# Nanobody substitutions against a gammaproteobacterial toxin

The target is a toxin from Gammaproteobacteria.

Target sequence: MLEIKIRPLARKDLVEIWRYTAKTWGQPQADLYVTNISTQVSKLADNPTMGRSVDEIFTNCRLYPCGRHILLYQVAHQSLEIVRVLHQSMDVASQPLA

Starting nanobody, numbered sequentially along the chain: QVQLVESGGGLVQAGGSLRLSCAASRRISSLNTVAWFRQAPGKEREFVAKILVFIDLTTYGDSVKGRFTISRDKGKNTVYLQMDSLKPEDTAVYYCAAQTGGGDSSRPEYYDYWGQGTQVTVSS

Folding the sequences together gives this model.
Amino acid sequence: MLEIKIRPLARKDLVEIWRYTAKTWGQPQADLYVTNISTQVSKLADNPTMGRSVDEIFTNCRLYPCGRHILLYQVAHQSLEIVRVLHQSMDVASQPLA
Amino acid sequence: QVQLVESGGGLVQAGGSLRLSCAASRRISSLNTVAWFRQAPGKEREFVAKILVFIDLTTYGDSVKGRFTISRDKGKNTVYLQMDSLKPEDTAVYYCAAQTGGGDSSRPEYYDYWGQGTQVTVSS
């Protein structure tokens, strides 16, 4: 199991997801949604190749769908690094990577 | 199979400060949420503060917002509650609790593991 690292922009993404969900559906749903994301991140740390390679867009990046969001991540030396957590409707290629 | 041990309680004058510690028998990173609850005599347990561990997001009960700060030490298995500007109505037994599953993390029935509690008494 790889060590999980969350980039600053990805952490910001997750906090904003929590805030939006809490405002819209309440804090219990926000806690649950973010917890489910953390569960999927743990699965990726166990099996890093589960996500689709998007190396043609961003070097050494993969995408994995999670709820209404997409995890953009990289496999680095002994770590799984979450680069961004983007809404499924977003244009991935246009997003900054921090 | 998580053990939680609170410490740092005591008697303090109104306006004073205390820092509570909660030592866990396992890594905090393996828990979903760690929270503080409190219970005054004759009252139900009241949510005080929590950390959603995955993103280190902290939230607070309305009665303590701005006065209390929950934190954790990533190098240790410890969660803290810094209590400033204490009032007599903060007098209670303070409990550390941990949640490994989902659910409403502001409600005590959704927490799987509990400490024994530590008494905080604020004199006027």

None of these binders has been made or tested, so every structure and every effect on binding is a prediction.

1. It would seem that F54L, in the binder's CDR2, leaves predicted affinity for the target higher. The phenylalanine lies against a largely hydrophobic patch formed by target I6, L14, I37, S38 and V41, and leucine keeps these contacts except for I37. The smaller, more flexible side chain may fit the patch more comfortably. Elsewhere, binder N32 gains hydrogen bonds to target T39 and the backbone of T35, while binder I55 loses touch with target V34 and binder S105 gives up a hydrogen bond to target D31. F54L is carried forward.

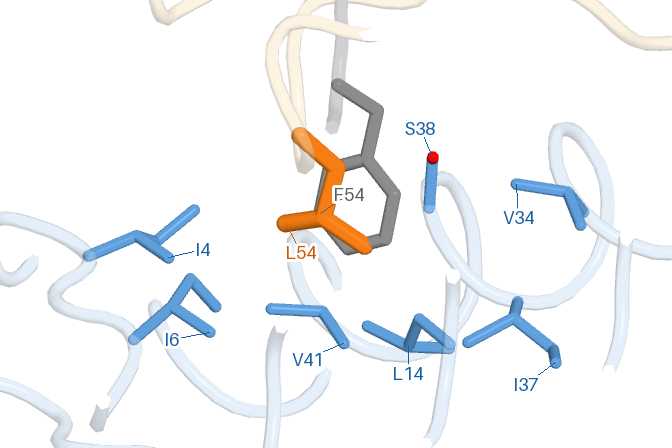
F54L, with the old side chain in gray, the new one in orange, and target residues including I6, L14, I37, S38 and V41 in blue. Only one of the repeated predictions is pictured each time, with dashes for its possible hydrogen bonds; the description keeps to bonds found in a majority of the models.

2. If you make L52Y in CDR2, predicted binding falls far below that of the best design so far. Leucine rests on target V34, and tyrosine keeps that contact while adding hydrogen bonds to target W18 and D31. However, the binder shifts on the target: its N32 loses the bonds to target T39 and the T35 backbone, and its L54 leaves target I6. The larger ring probably fits only by displacing the rest of the interface, a cost the new bonds do not repay. L52 stays.

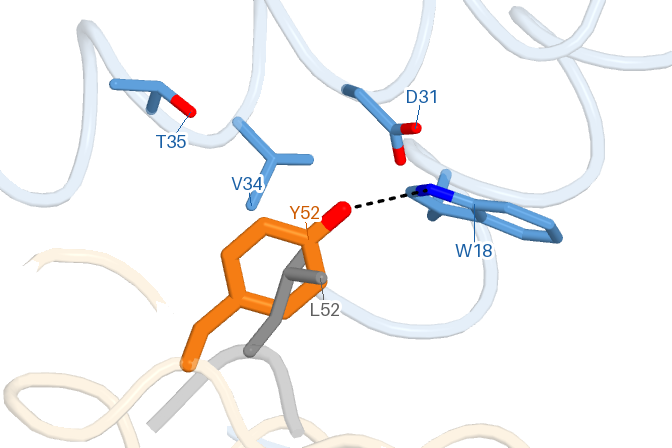
L52Y beside target W18, D31, V34 and T35.

3. The computed binding outlook for L57F, also in CDR2, is neutral. Leucine lies against target W18. Phenylalanine does the same and also reaches target V15, while binder I55 picks up a contact with target R11. There appears to be room for an aromatic ring here, but the extra contact brings no evident benefit, and the substitution is not kept.

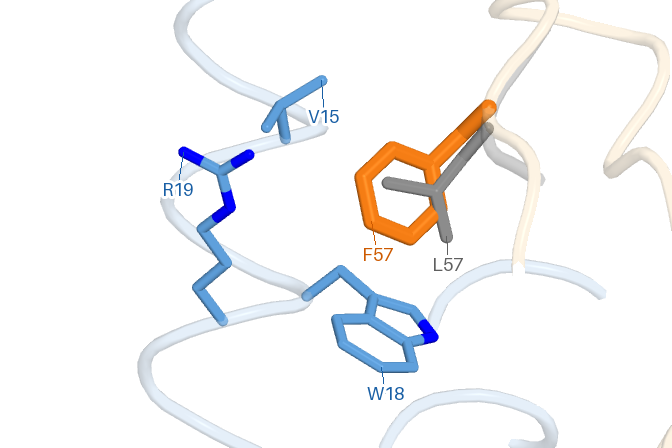
L57F with target V15, W18 and R19.

4. The L54V variant's predicted affinity sinks far below that of the best design so far. Valine still touches target I6 and S38 but no longer reaches L14 or V41, and a backbone hydrogen bond to target R11 passes from binder I55 to V54. Taken with F54L, this suggests that the patch has a preferred size: leucine suits it better than phenylalanine, but valine is too short to span it. L54 stays.

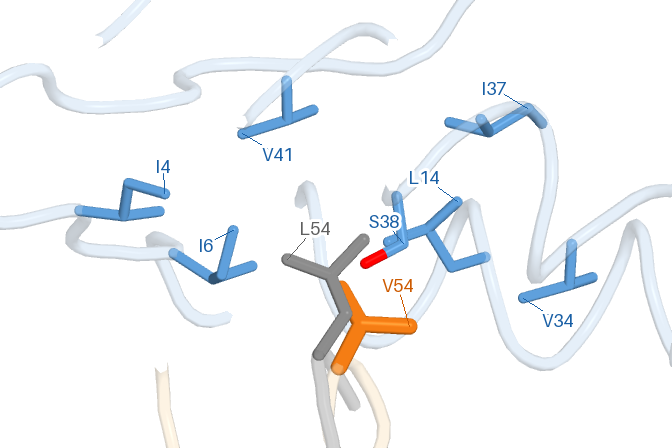
L54V among target residues including I6, L14, S38 and V41.

5. If N32F is introduced in CDR1, the predicted verdict for binding is severe impairment. Asparagine sits against target S38 and hydrogen-bonds to target T39 and the backbone of T35. Phenylalanine touches S38 and T39, but its ring cannot replace those bonds. This serine- and threonine-rich stretch of helix seems better served by a small amide than by hydrophobic bulk, and N32 is retained.

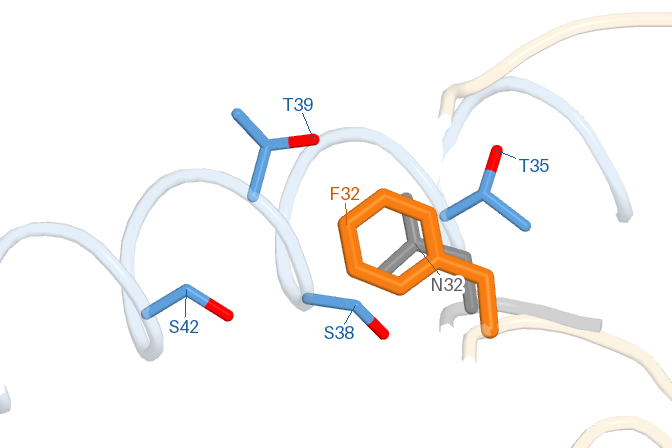
N32F next to target T35, S38, T39 and S42.

6. S105W, in the binder's CDR3, greatly weakens modelled binding. Serine lies against target D31 and makes a backbone hydrogen bond to it. Tryptophan also touches and bonds to D31, so the local contacts explain little. Farther off, binder D104 loses target P28, binder T59 loses target W18, and binder N32 trades its bond to the target's T35 backbone for one to S38. The bulky indole may be unsettling the surrounding interface. S105 stays.

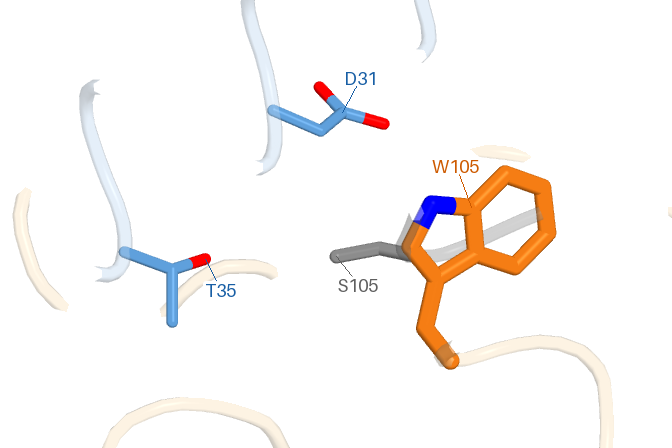
S105W with target D31 and T35.

7. It would seem that L57I leaves predicted affinity lower. Like phenylalanine at this CDR2 position, isoleucine keeps target W18 and adds V15. This time, though, binder T59 comes off W18, binder D104 comes off target P28, and binder N32 loses its bond to the target's T35 backbone, although other contacts form. Since the larger phenylalanine is tolerated, the difficulty is more plausibly isoleucine's branching close to the backbone than its size. L57 is retained.

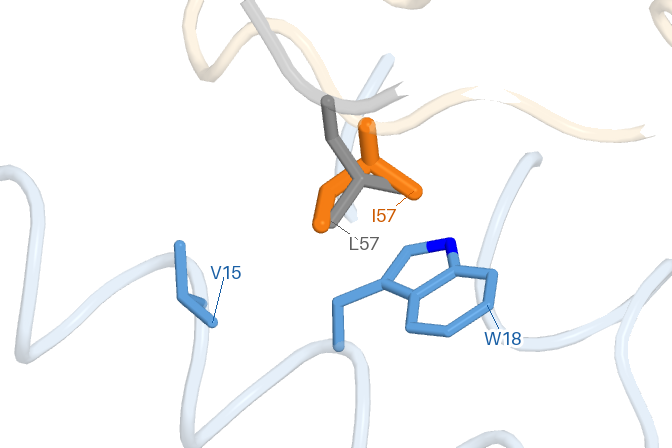
L57I alongside target V15 and W18.

8. If you make I55L in CDR2, predicted binding goes up. Isoleucine touches target L14 and V15 and makes a backbone hydrogen bond to target R11. Leucine keeps L14 and V15 and extends to target W18 and V34, while binder L52 moves from V34 to W18. The backbone bond is lost, as is a salt bridge between binder D56 and R11. Fuller coverage of the hydrophobic helical surface apparently outweighs these polar losses. I55L is carried forward with F54L.

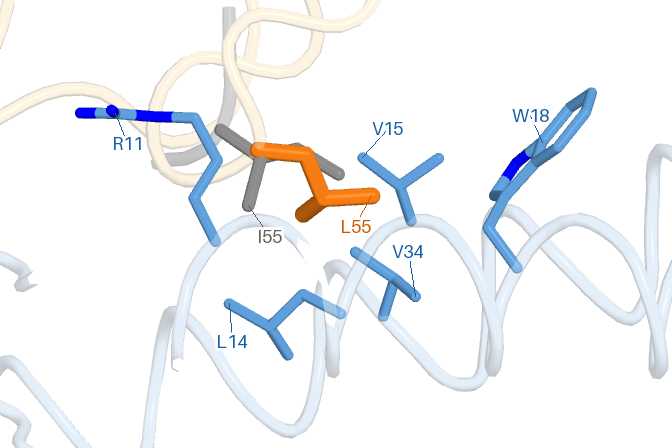
I55L among target R11, L14, V15, W18 and V34.

9. The computed binding outlook for D104K, in CDR3, is strongly negative. Aspartate rests on target P28 and lies close to the like-charged target D31, so a lysine might look like a way to turn repulsion into attraction. Yet the variant cannot be placed on the target with any confidence, which leaves no new contacts to explain the result. The aspartate may help to shape the loop, or lysine may be too long for the site. D104 stays.

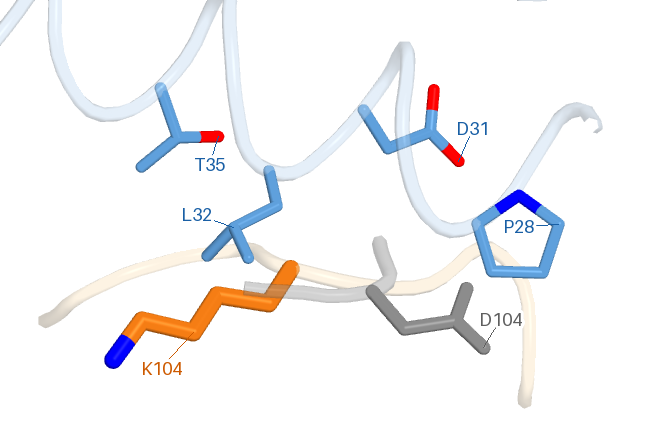
D104K near target P28, D31, L32 and T35.

10. The G102A variant's predicted affinity rises above that of the best design so far. This CDR3 glycine only grazes target L32, T35, N36 and T39, whereas alanine settles against T35 and N36. Its methyl group probably fills a small gap at the helix surface, and it may also make the loop less flexible. G102A is carried forward with F54L and I55L.

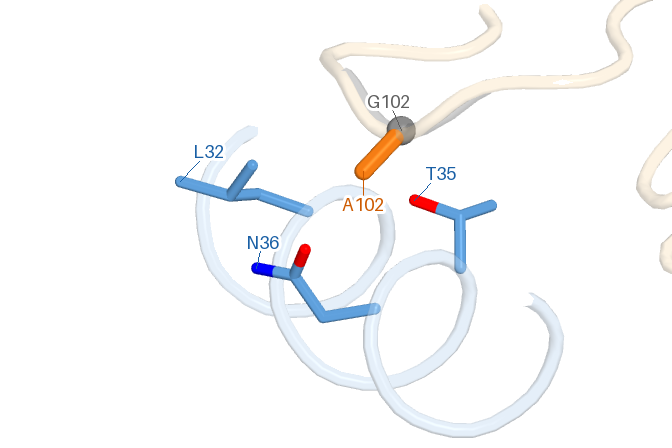
G102A beside target L32, T35 and N36.

11. If L55D is introduced in CDR2, binding is expected to suffer badly. Leucine here lies against target L14, V15, W18 and V34, and with aspartate no reliable bound arrangement emerges. A likely reason is that the carboxylate would have to shed water to sit among nonpolar side chains, while offering little of the hydrophobic surface that leucine or isoleucine provides. L55 is retained.

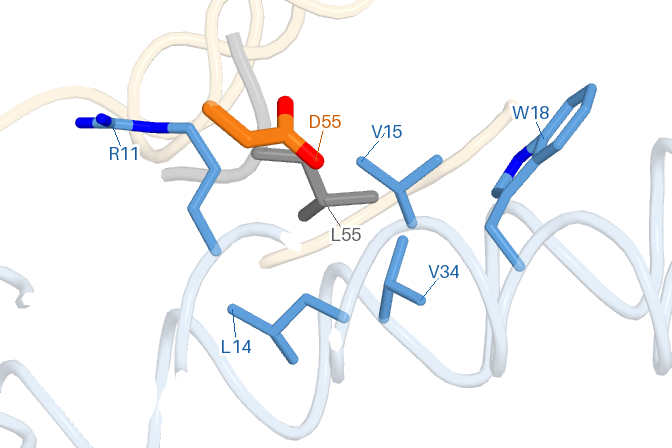
L55D, with the variant laid onto the earlier design's pose, among target R11, L14, V15, W18 and V34.

12. G103I, in the binder's CDR3, sharply weakens predicted binding. Glycine makes a backbone hydrogen bond to target T35, and the isoleucine variant has no dependable placement on the target. The loop may pass too close to the helix to admit a branched side chain, or it may need a backbone shape that glycine adopts more easily. G103 stays.

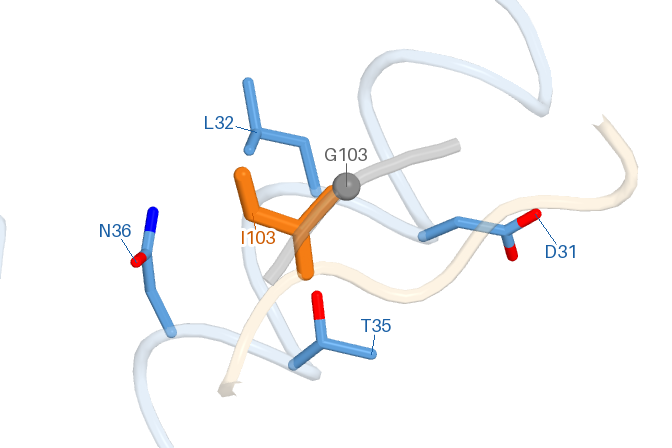
G103I, with the variant superimposed on the earlier design's pose, near target D31, L32, T35 and N36.

13. It would seem that G101T leaves predicted affinity about where it was. Glycine at this CDR3 position makes only glancing contact with target T35 and T39, and the same is true of threonine. The position appears to lie at the margin of the interface, where a small side chain neither fills a gap nor gets in the way. The substitution is not kept.

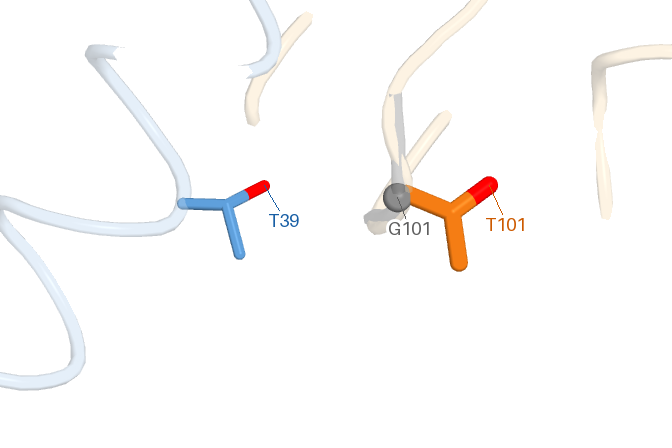
G101T with target T39.

14. If you make S106R in CDR3, predicted binding stays roughly level. Serine just brushes target D31, and arginine instead forms a hydrogen bond to target Q27, with no salt bridge to D31. A bond made by a long, flexible side chain at the rim may be worth little more than the bonds to water that it replaces. S106 is retained.

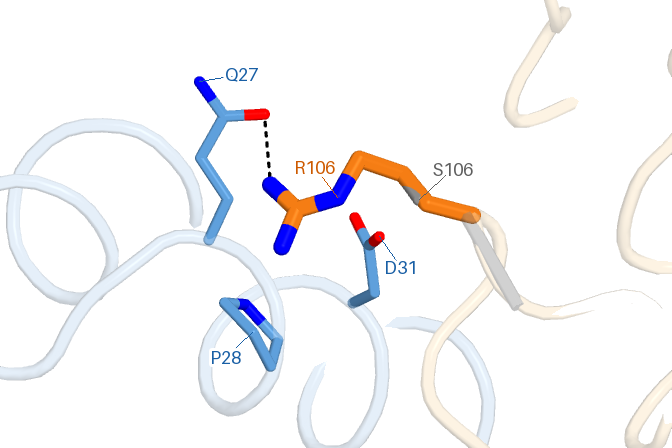
S106R near target Q27, P28 and D31.

15. The computed binding outlook for T33I, in CDR1, is very poor. Threonine scarcely meets target T35, whereas isoleucine presses on target D31 and the binder changes position. Binder N32 loses its contact with target S38 and its bond to T39, and binder L54 loses target V41. New contacts form, including binder A102 with target L32, but as with L52Y they seem not to make up for the displacement. T33 stays.

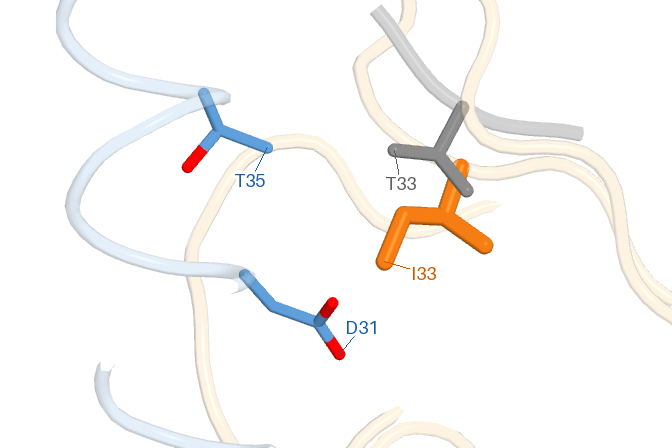
T33I beside target D31 and T35.

16. The L52S variant's predicted affinity drops below that of the best design so far. Leucine at this CDR2 position now rests on target W18, and serine makes no lasting contact with the target. It is probably too short and polar to cover the indole. Together with L52Y, this points to a site suited to a medium-sized hydrophobic side chain, and L52 is retained.

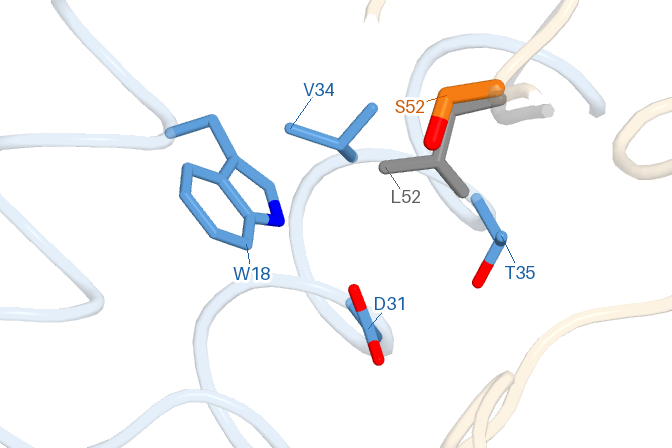
L52S with target W18, D31, V34 and T35.

The best design overall carries F54L, I55L and G102A. It is predicted to bind far better than the starting nanobody, and its interface is modelled with confidence.

Final sequence: QVQLVESGGGLVQAGGSLRLSCAASRRISSLNTVAWFRQAPGKEREFVAKILVLLDLTTYGDSVKGRFTISRDKGKNTVYLQMDSLKPEDTAVYYCAAQTGAGDSSRPEYYDYWGQGTQVTVSS

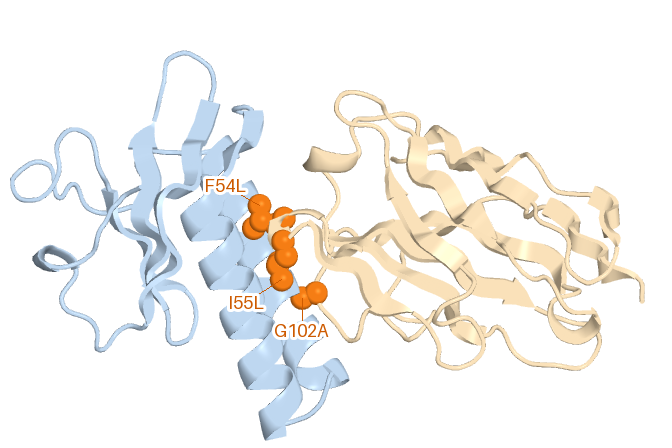
The whole final complex, with the target in pale blue, the binder in pale orange, and the side chains changed by F54L, I55L and G102A as orange spheres.

Against this target, the predictions favor a binder whose CDR2 covers the hydrophobic surface with side chains of matching size and shape. Leucine is the best of those tried at binder position 54, against target I6, L14, S38 and V41, and at position 55, against target L14, V15, W18 and V34. Binder L52, L57 and T59 gather around target W18, and position 57 also accepts phenylalanine.

Along the target helix from D31 to T39, the predictions mostly favor compact residues and polar contacts. Binder N32 supplies an amide for target T35 and T39, and binder K50, which is never varied, forms a salt bridge with target D31. In CDR3, binder A102 sets a methyl against target T35 and N36, binder G103 and S105 make backbone hydrogen bonds to target T35 and D31 respectively, and binder D104 rests on target P28. Binder positions 101 and 106 tolerate the substitutions tried without gaining from them.

The predictions disfavor added bulk at binder positions 32, 33, 52, 103 and 105, shorter side chains at 52 and 54, isoleucine at 57, a negative charge at 55, and charge reversal to lysine at 104. They also weigh against new contacts that come at the price of moving binder N32 or L54 off their partners on the target.